The starting design is a 67-residue minibinder that lays three helices against a GNAT family N-acetyltransferase from Micrococcales.

Target sequence: MTVLRLATYQHEDQEGFARLVEDVHSEFGFSYDAELDADLDDPESHYPFILLVKCGTSVVGSAALTEPRDGSTTLKRMYLRPSLRSLGWGRRLLDGVTERAVEYGCEQIRLDTTTRQAGARRLYERNGFTLVSRDRDTLFYSKDIGPLNAVAPEG

Starting design: MKLTEKERLEILQKEFDKEFDELTQKQKDRMIDFILEDIAKGIDFEDLEEEFDKYDKEIKKIKEEDQ

The predicted pose of the binder on its target:
């Protein structure tokens, strides 16, 4: 399906991205928190890479990567409208951010999620993320993406 | 000059985006639901022109219903 497309975030996407976030947060009963959600006010200054699913100027999905450090980047702001969540677009977003993380030279992608988001947990686990630790209701996952997965000739 | 597949997609996408962005928010939501239903059904198009022709026609239908 090409009428929906993956696109890198541009400044003019701010309004559409904010609407997506507002709709998803409303679905889960989350309130805006000025400290925890400051990145949503200016996503470009917080994330070197944001991948979107778009239809026209409407944003229907997102995923962002943090600045790489110590060979890792962190997946943040993984959002999809409800009707996309079971249609493979989550995997497409993960594939796209994974490709960018490899281009950055990262060996690992990390993320955290809550114990209450079973659908997101299944998506991550199906796509090669493994649970590495837990702190109360927060689950921490990682996926190895670097040269460790390459087949090399034995010398 | 012969257009590549990438160039044809860019033209079709730009035309679709223009018409889509003229829709009201309710109409955009209807159009998105229509597209997502097709994805859920596993619809397969022979080429880009068939896909965009279908969705361009649906936009026209939605606009006419809300006259």

The binder's first helix runs along target Cys55 to Ser58 and forms a salt bridge with Arg5. Its second reaches target Arg19, Ser83, Leu84 and Leu87, and its third covers the target's N-terminal Met1 to Val3. All structures and binding effects here are computed, not measured, and may be mistaken. Each trial makes replacements in the working design, the best binder so far.

## Trial 1

Phe16 to Met, Leu36 to Glu and Leu48 to Lys alter residues touching target Val3 and Cys55, Ser83 and Leu84, and Thr2, respectively. Once they are introduced, the predicted interaction weakens, and they are dropped. No reliable pose emerges, but charges may be poorly tolerated at these formerly hydrophobic contacts.

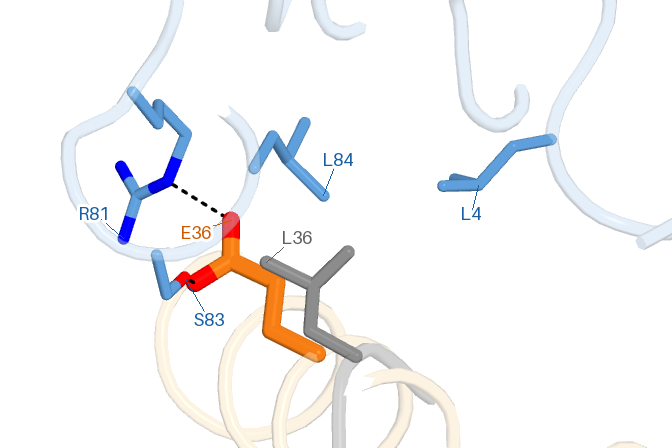
Binder Leu36 to Glu, with the old side chain gray, the new one orange, and target Leu4, Arg81, Ser83 and Leu84 blue. In every panel, a dashed line is a polar contact in that particular model; some don't hold up in repeat predictions, and the text doesn't count them.

## Trial 2

The replacements are Gln13 to Glu, Gln25 to Asp and Ile39 to Met. Gln13 grazes the target's N-terminal segment, Gln25 meets its Arg19, and Ile39 its Met1 and Leu87. The set is predicted to reduce affinity and is not kept. The pose is too uncertain to show why.

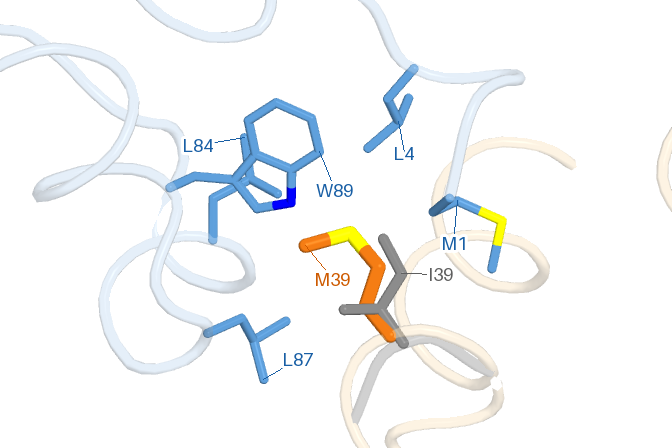
Ile39 to Met, overlaid on the earlier pose, with target Met1, Leu87 and Trp89.

## Trial 3

Asp21 to Gly, Ile35 to Glu and Leu36 to Ile come together. Asp21 hydrogen-bonds to target Thr57, Ile35 rests on target Val3 and Leu4, and Leu36 on Ser83 and Leu84. The combination is a large setback for predicted binding and is discarded. Its placement is unresolved, though lost hydrogen bonds and a carboxylate facing nonpolar residues are plausible costs.

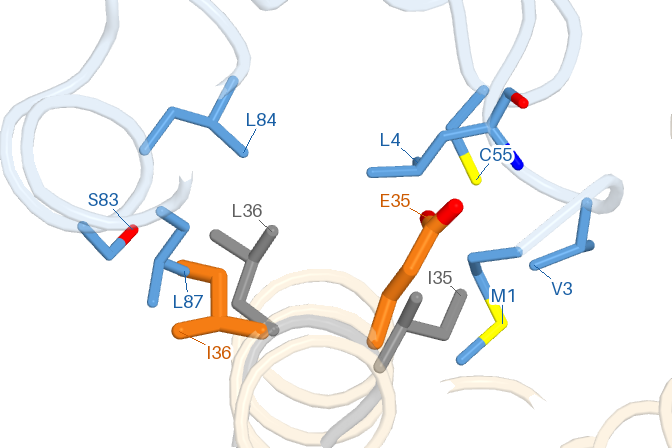
Leu36 to Ile and Ile35 to Glu, overlaid on the earlier pose, with target Val3, Leu4, Ser83 and Leu84.

## Trial 4

Phe16 to Ala, Asp29 to Glu and Leu36 to His involve the packing against target Val3 and Cys55, the salt bridge to Arg19, and the contact with Ser83 and Leu84. Taken together, they appear to strongly disfavor modelled binding, so the working design stands. No dependable structure results, but removing the phenyl ring may leave a hydrophobic gap.

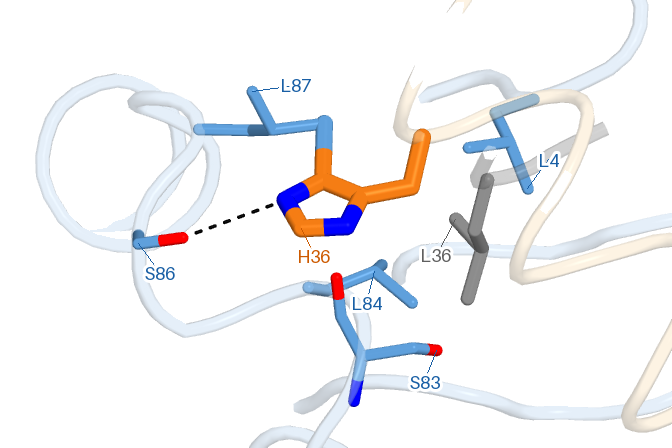
Leu36 to His beside target Leu4, Ser83, Leu84 and Leu87.

## Trial 5

Asp21 to Val, Asp29 to Asn and Leu36 to Gly change partners of target Thr57, Arg19 and Leu84, respectively. In this variant, computed binding is far weaker than in the working design, which is retained. The geometry is uncertain; lost polar bonds and glycine's tendency to loosen helices could both contribute.

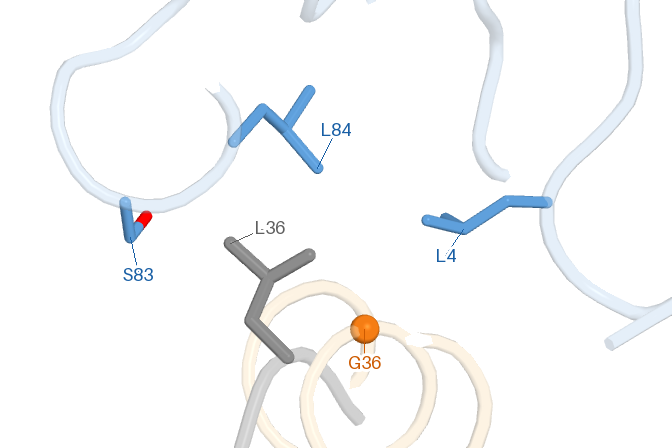
Leu36 to Gly, overlaid on the earlier pose, with target Leu4, Ser83 and Leu84.

## Trial 6

Phe16 to Val and Leu48 to Met replace side chains lying against target Val3 and Cys55, and Thr2, respectively. The pair appears to severely compromise predicted binding and is set aside. New contacts cannot be assigned. Every variant lacking Phe16 has lost ground, suggesting that its ring matters, although none isolates it.

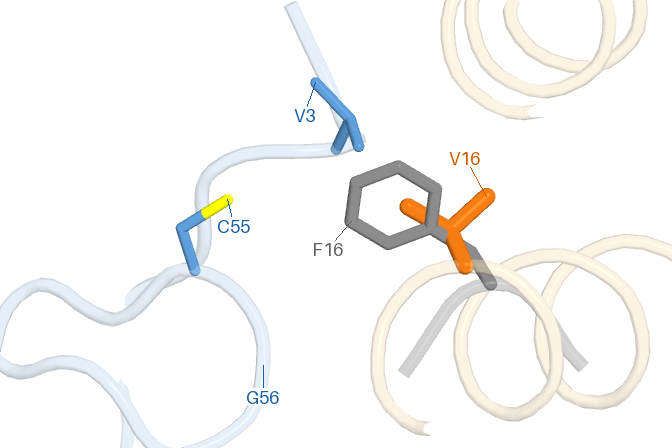
Phe16 to Val, overlaid on the earlier pose, with target Val3, Cys55 and Gly56.

## Trial 7

This trial combines Ile39 to Met, Ala40 to Arg and Glu58 to Ile. Ile39 contacts target Met1 and Leu87, Ala40 only brushes Leu87, and Glu58 has no lasting partner. Once these are introduced, the predicted interaction strengthens, and the variant becomes the working design.

Met39 keeps the old contacts and reaches target Trp89. Arg40 lies against target Leu87 and hydrogen-bonds to the Ser83 backbone, while Ile58 stays off the interface. Binder Leu36 gains target Leu4, and binder Ile32 loses Val60. Fuller coverage around Leu87 probably helps, but Met39 also appeared in trial 2 and cannot take sole credit.

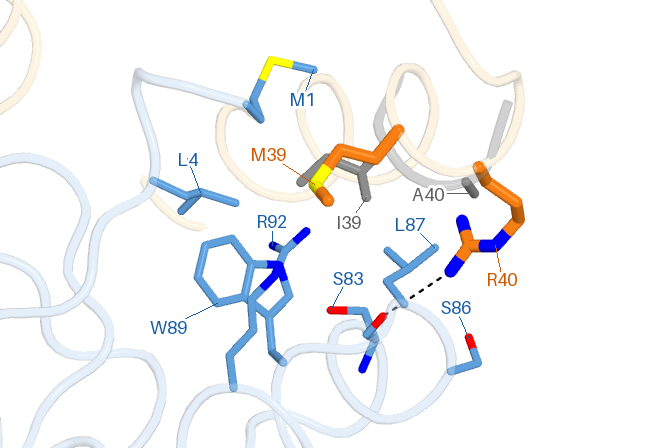
Ile39 to Met and Ala40 to Arg with target Met1, Ser83, Leu87 and Trp89.

## Trial 8

Leu36 to Phe is paired with Glu51 to Arg. Leu36 sits among target Leu4, Ser83, Leu84 and Leu87, while Glu51 hydrogen-bonds to target Thr2 and the backbone of Thr2 and Val3. Compared with the working design, the pair is predicted to reduce affinity sharply and is rejected. No pose is trustworthy, but arginine cannot mimic a carboxylate's hydrogen-bond acceptors, and phenylalanine may crowd its site.

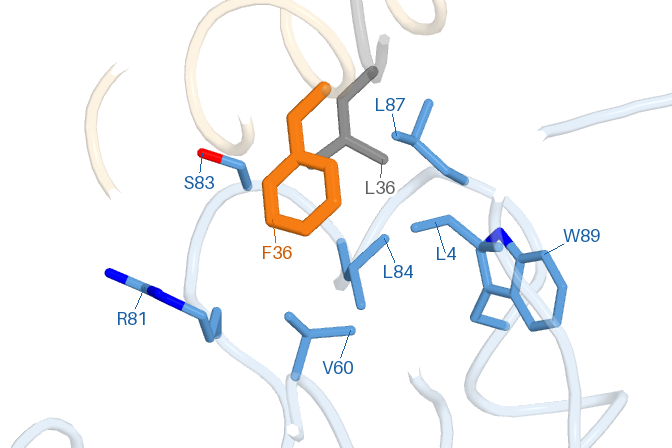
Leu36 to Phe among target Leu4, Ser83, Leu84 and Leu87.

## Trial 9

Asp21 to His, Asp29 to Trp and Glu51 to Val replace acids bonded to target Thr57, Arg81 (Asp29's current partner), and Thr2 and Val3. Introduced into this binder, they are a major setback for computed binding and are not retained. The binding mode is unclear, but losing the carboxylates' bonds is a likely cause.

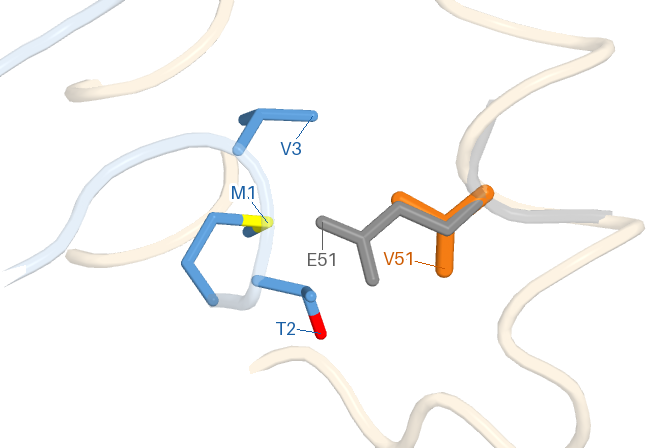
Glu51 to Val, overlaid on the earlier pose, with target Met1, Thr2 and Val3.

## Trial 10

Arg40 to Asn and Phe52 to Leu affect contacts with target Ser83 and Leu87, and with Thr2 and Val3. Together they appear to disfavor predicted binding, leaving the working design unchanged. The shorter side chains may fall short of their partners, though no firm pose confirms this.

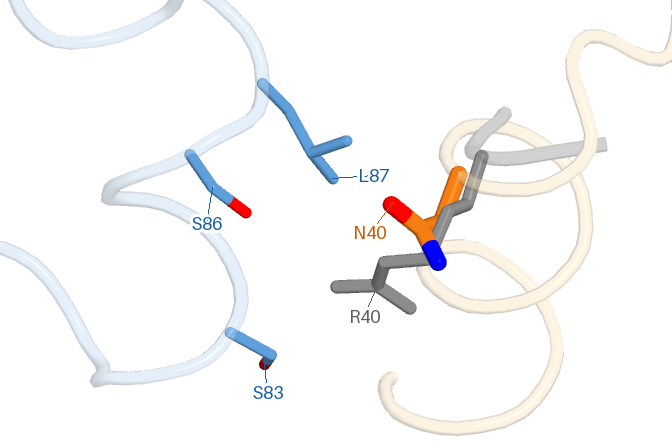
Arg40 to Asn near target Ser83, Ser86 and Leu87.

## Trial 11

The replacements are Asp17 to Glu, Asp38 to Lys and Phe45 to Leu. Asp17 pairs with target Arg5, and Phe45 leans on target Met1, which Asp38 scarcely reaches. Modelled binding is weaker than in the working design, and the variant is dropped. Its contacts are uncertain; altered salt-bridge geometry or reduced cover for Met1 could be responsible.

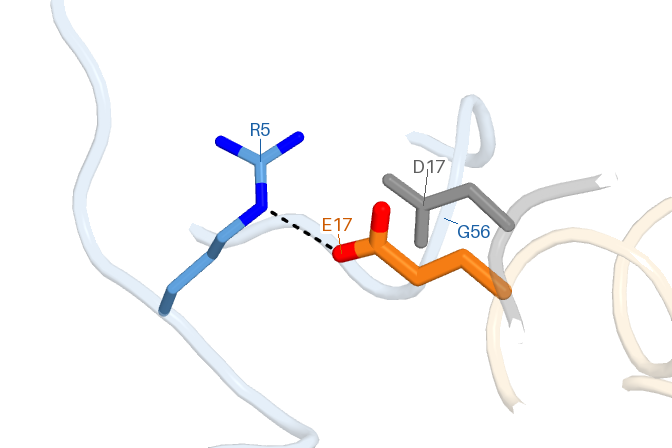
Asp17 to Glu with target Arg5 and Gly56.

## Trial 12

Phe20 to Tyr, Gln25 to Arg and Leu36 to Ala are combined. Phe20 touches target Cys55 and Ser58, Gln25 hydrogen-bonds to target Arg19, and Leu36 meets the patch around target Leu84. The set appears to boost predicted binding greatly and is carried forward.

Tyr20 keeps the same partners. Arg25 forms a salt bridge with target Asp23, despite the nearby positive charge of Arg19. Ala36 touches only target Ser83, while binder Ile32 gains Leu84 and binder Asp33 hydrogen-bonds to Ser83. The new charge pair may help, and alanine may let the helix settle closer without glycine's flexibility, but their contributions are not separated.

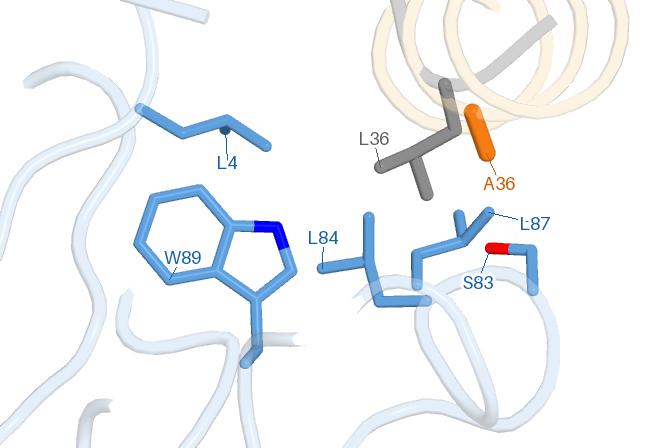
Leu36 to Ala with target Leu4, Ser83, Leu84 and Leu87.

## Trial 13

Gln13 to Asn, Tyr20 to Phe and Arg40 to Lys alter a glancing contact with the target's N-terminal segment, the ring on its Cys55 and Ser58, and the bond to its Ser83 backbone. Once they are introduced, the computed interaction weakens, and they are discarded.

Asn13 skims target Thr2, Phe20 keeps only Cys55, and Lys40 retains Leu87 without the hydrogen bond. Binder Leu48 also loses target Thr2. The tyrosine hydroxyl, the arginine's guanidinium group or both may therefore be useful.

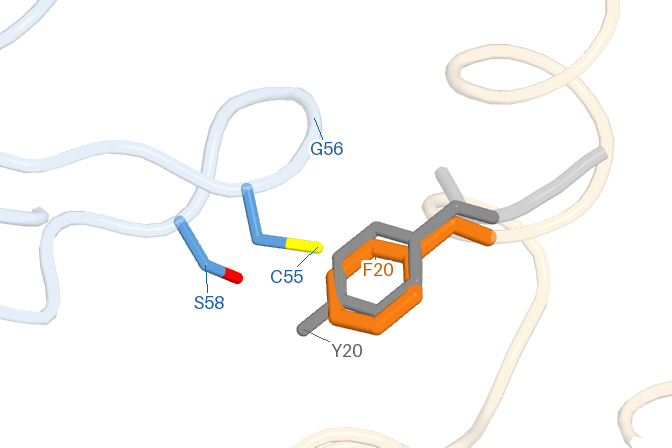
Tyr20 to Phe with target Cys55, Gly56 and Ser58.

## Trial 14

Gln13 to Asn returns with Asp29 to His and Tyr55 to Gly. Gln13 is peripheral, Asp29 pairs with target Arg81, and Tyr55 covers target Met1 and Val3. The variant is predicted to have far lower affinity and is not kept.

The binder adopts a different pose. Asn13 meets target Arg5 and Leu6, bonding to the latter's backbone, His29 has no stable partner, and Gly55 lies loosely near target Arg85 to Gly88. Losing the ring or the salt bridge may undermine the original arrangement.

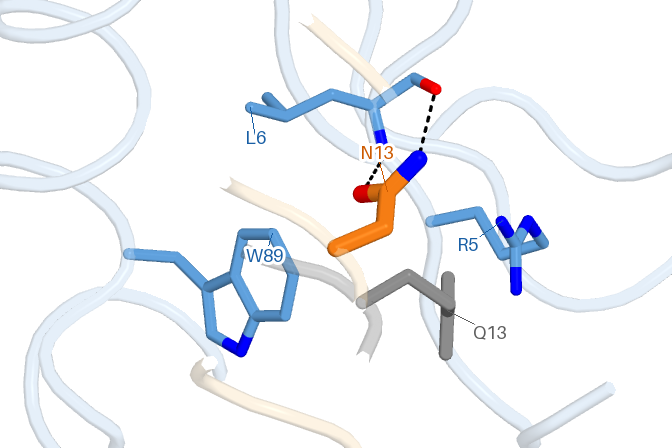
Gln13 to Asn, with the old binder overlaid on the new pose, near target Arg5, Leu6 and Trp89.

## Trial 15

Leu9 to Ile, Asp17 to Leu and Ile35 to Val involve a faint contact with target Thr2, the salt bridge to Arg5, and packing against Met1, Val3 and Leu4. They are a large setback for predicted binding and are abandoned.

Ile9 makes no consistent contact, Leu17 cannot pair with target Arg5, and Val35 misses Leu4. Binder Asp21 also loses its packing against target Thr57. These losses apparently outweigh new hydrogen bonds from Tyr20 to target Ser58 and from Arg40 to the target's Arg85 backbone.

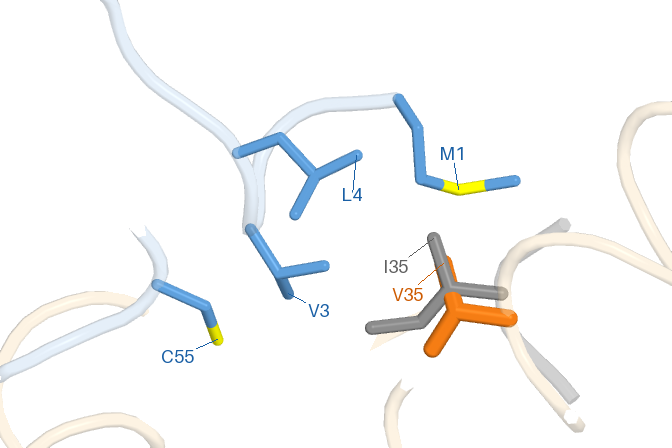
Ile35 to Val with target Met1, Val3, Leu4 and Cys55.

## Trial 16

Phe34 to Ala replaces a residue with no regular target contact, and Leu48 to Pro one resting on target Thr2. Together they appear to favor modelled binding and enter the working design. Ala34 remains off the interface and Pro48 only grazes Thr2, so the contacts do not explain the gain.

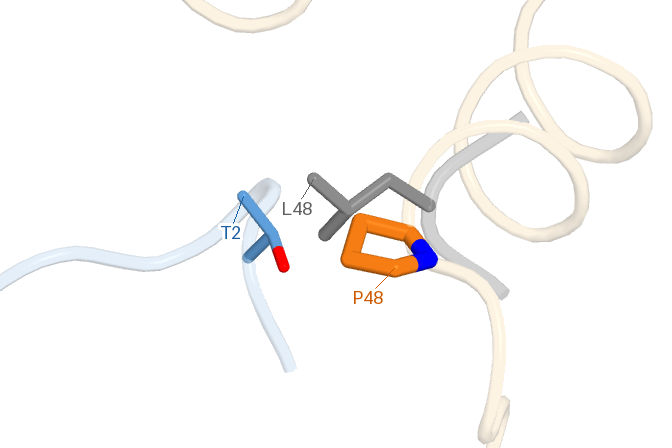
Leu48 to Pro beside target Thr2.

## The resulting design

The best design carries the replacements of trials 7, 12 and 16. It has a confidently modelled interface and is predicted to bind far better than the start.

Final sequence: MKLTEKERLEILQKEFDKEYDELTRKQKDRMIDAIAEDMRKGIDFEDPEEEFDKYDKIIKKIKEEDQ

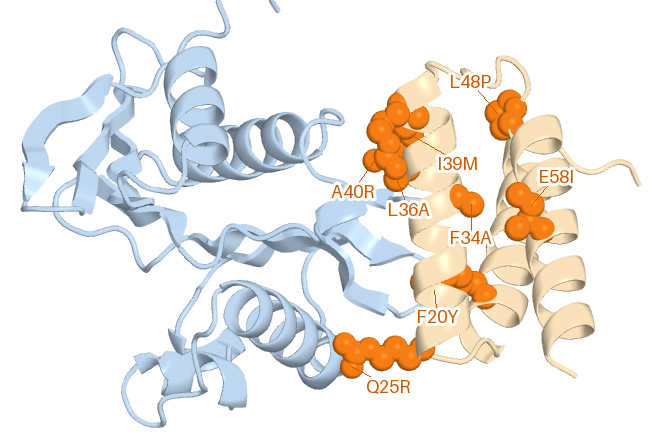
The final complex, with the target pale blue, the binder pale orange and side chains that differ from the start as orange spheres.

## What the predictions favor

Because every trial combines replacements, preferences at single positions are inferences. The predictions favor hydrophobic cover for target Met1 to Leu4, supplied by binder Ile35 and the aromatic Phe16, Phe45, Phe52 and Tyr55. They also favor well-placed acids: Asp17 against target Arg5, Asp21 against Thr57, and Glu51 against the Thr2 and Val3 backbone. Binder Tyr20 suits target Cys55 and Ser58, and Arg25 offers a positive partner for target Asp23.

Along target Ser83 to Trp89, the favored binder combines nonpolar Ile32, hydrogen-bonding Asp33, a small Ala36 and the long Met39 and Arg40. Changes to avoid include removing interface rings, stripping the anchoring acids of their charge, putting charges on hydrophobic contacts, and placing glycine or a bulky ring at binder position 36.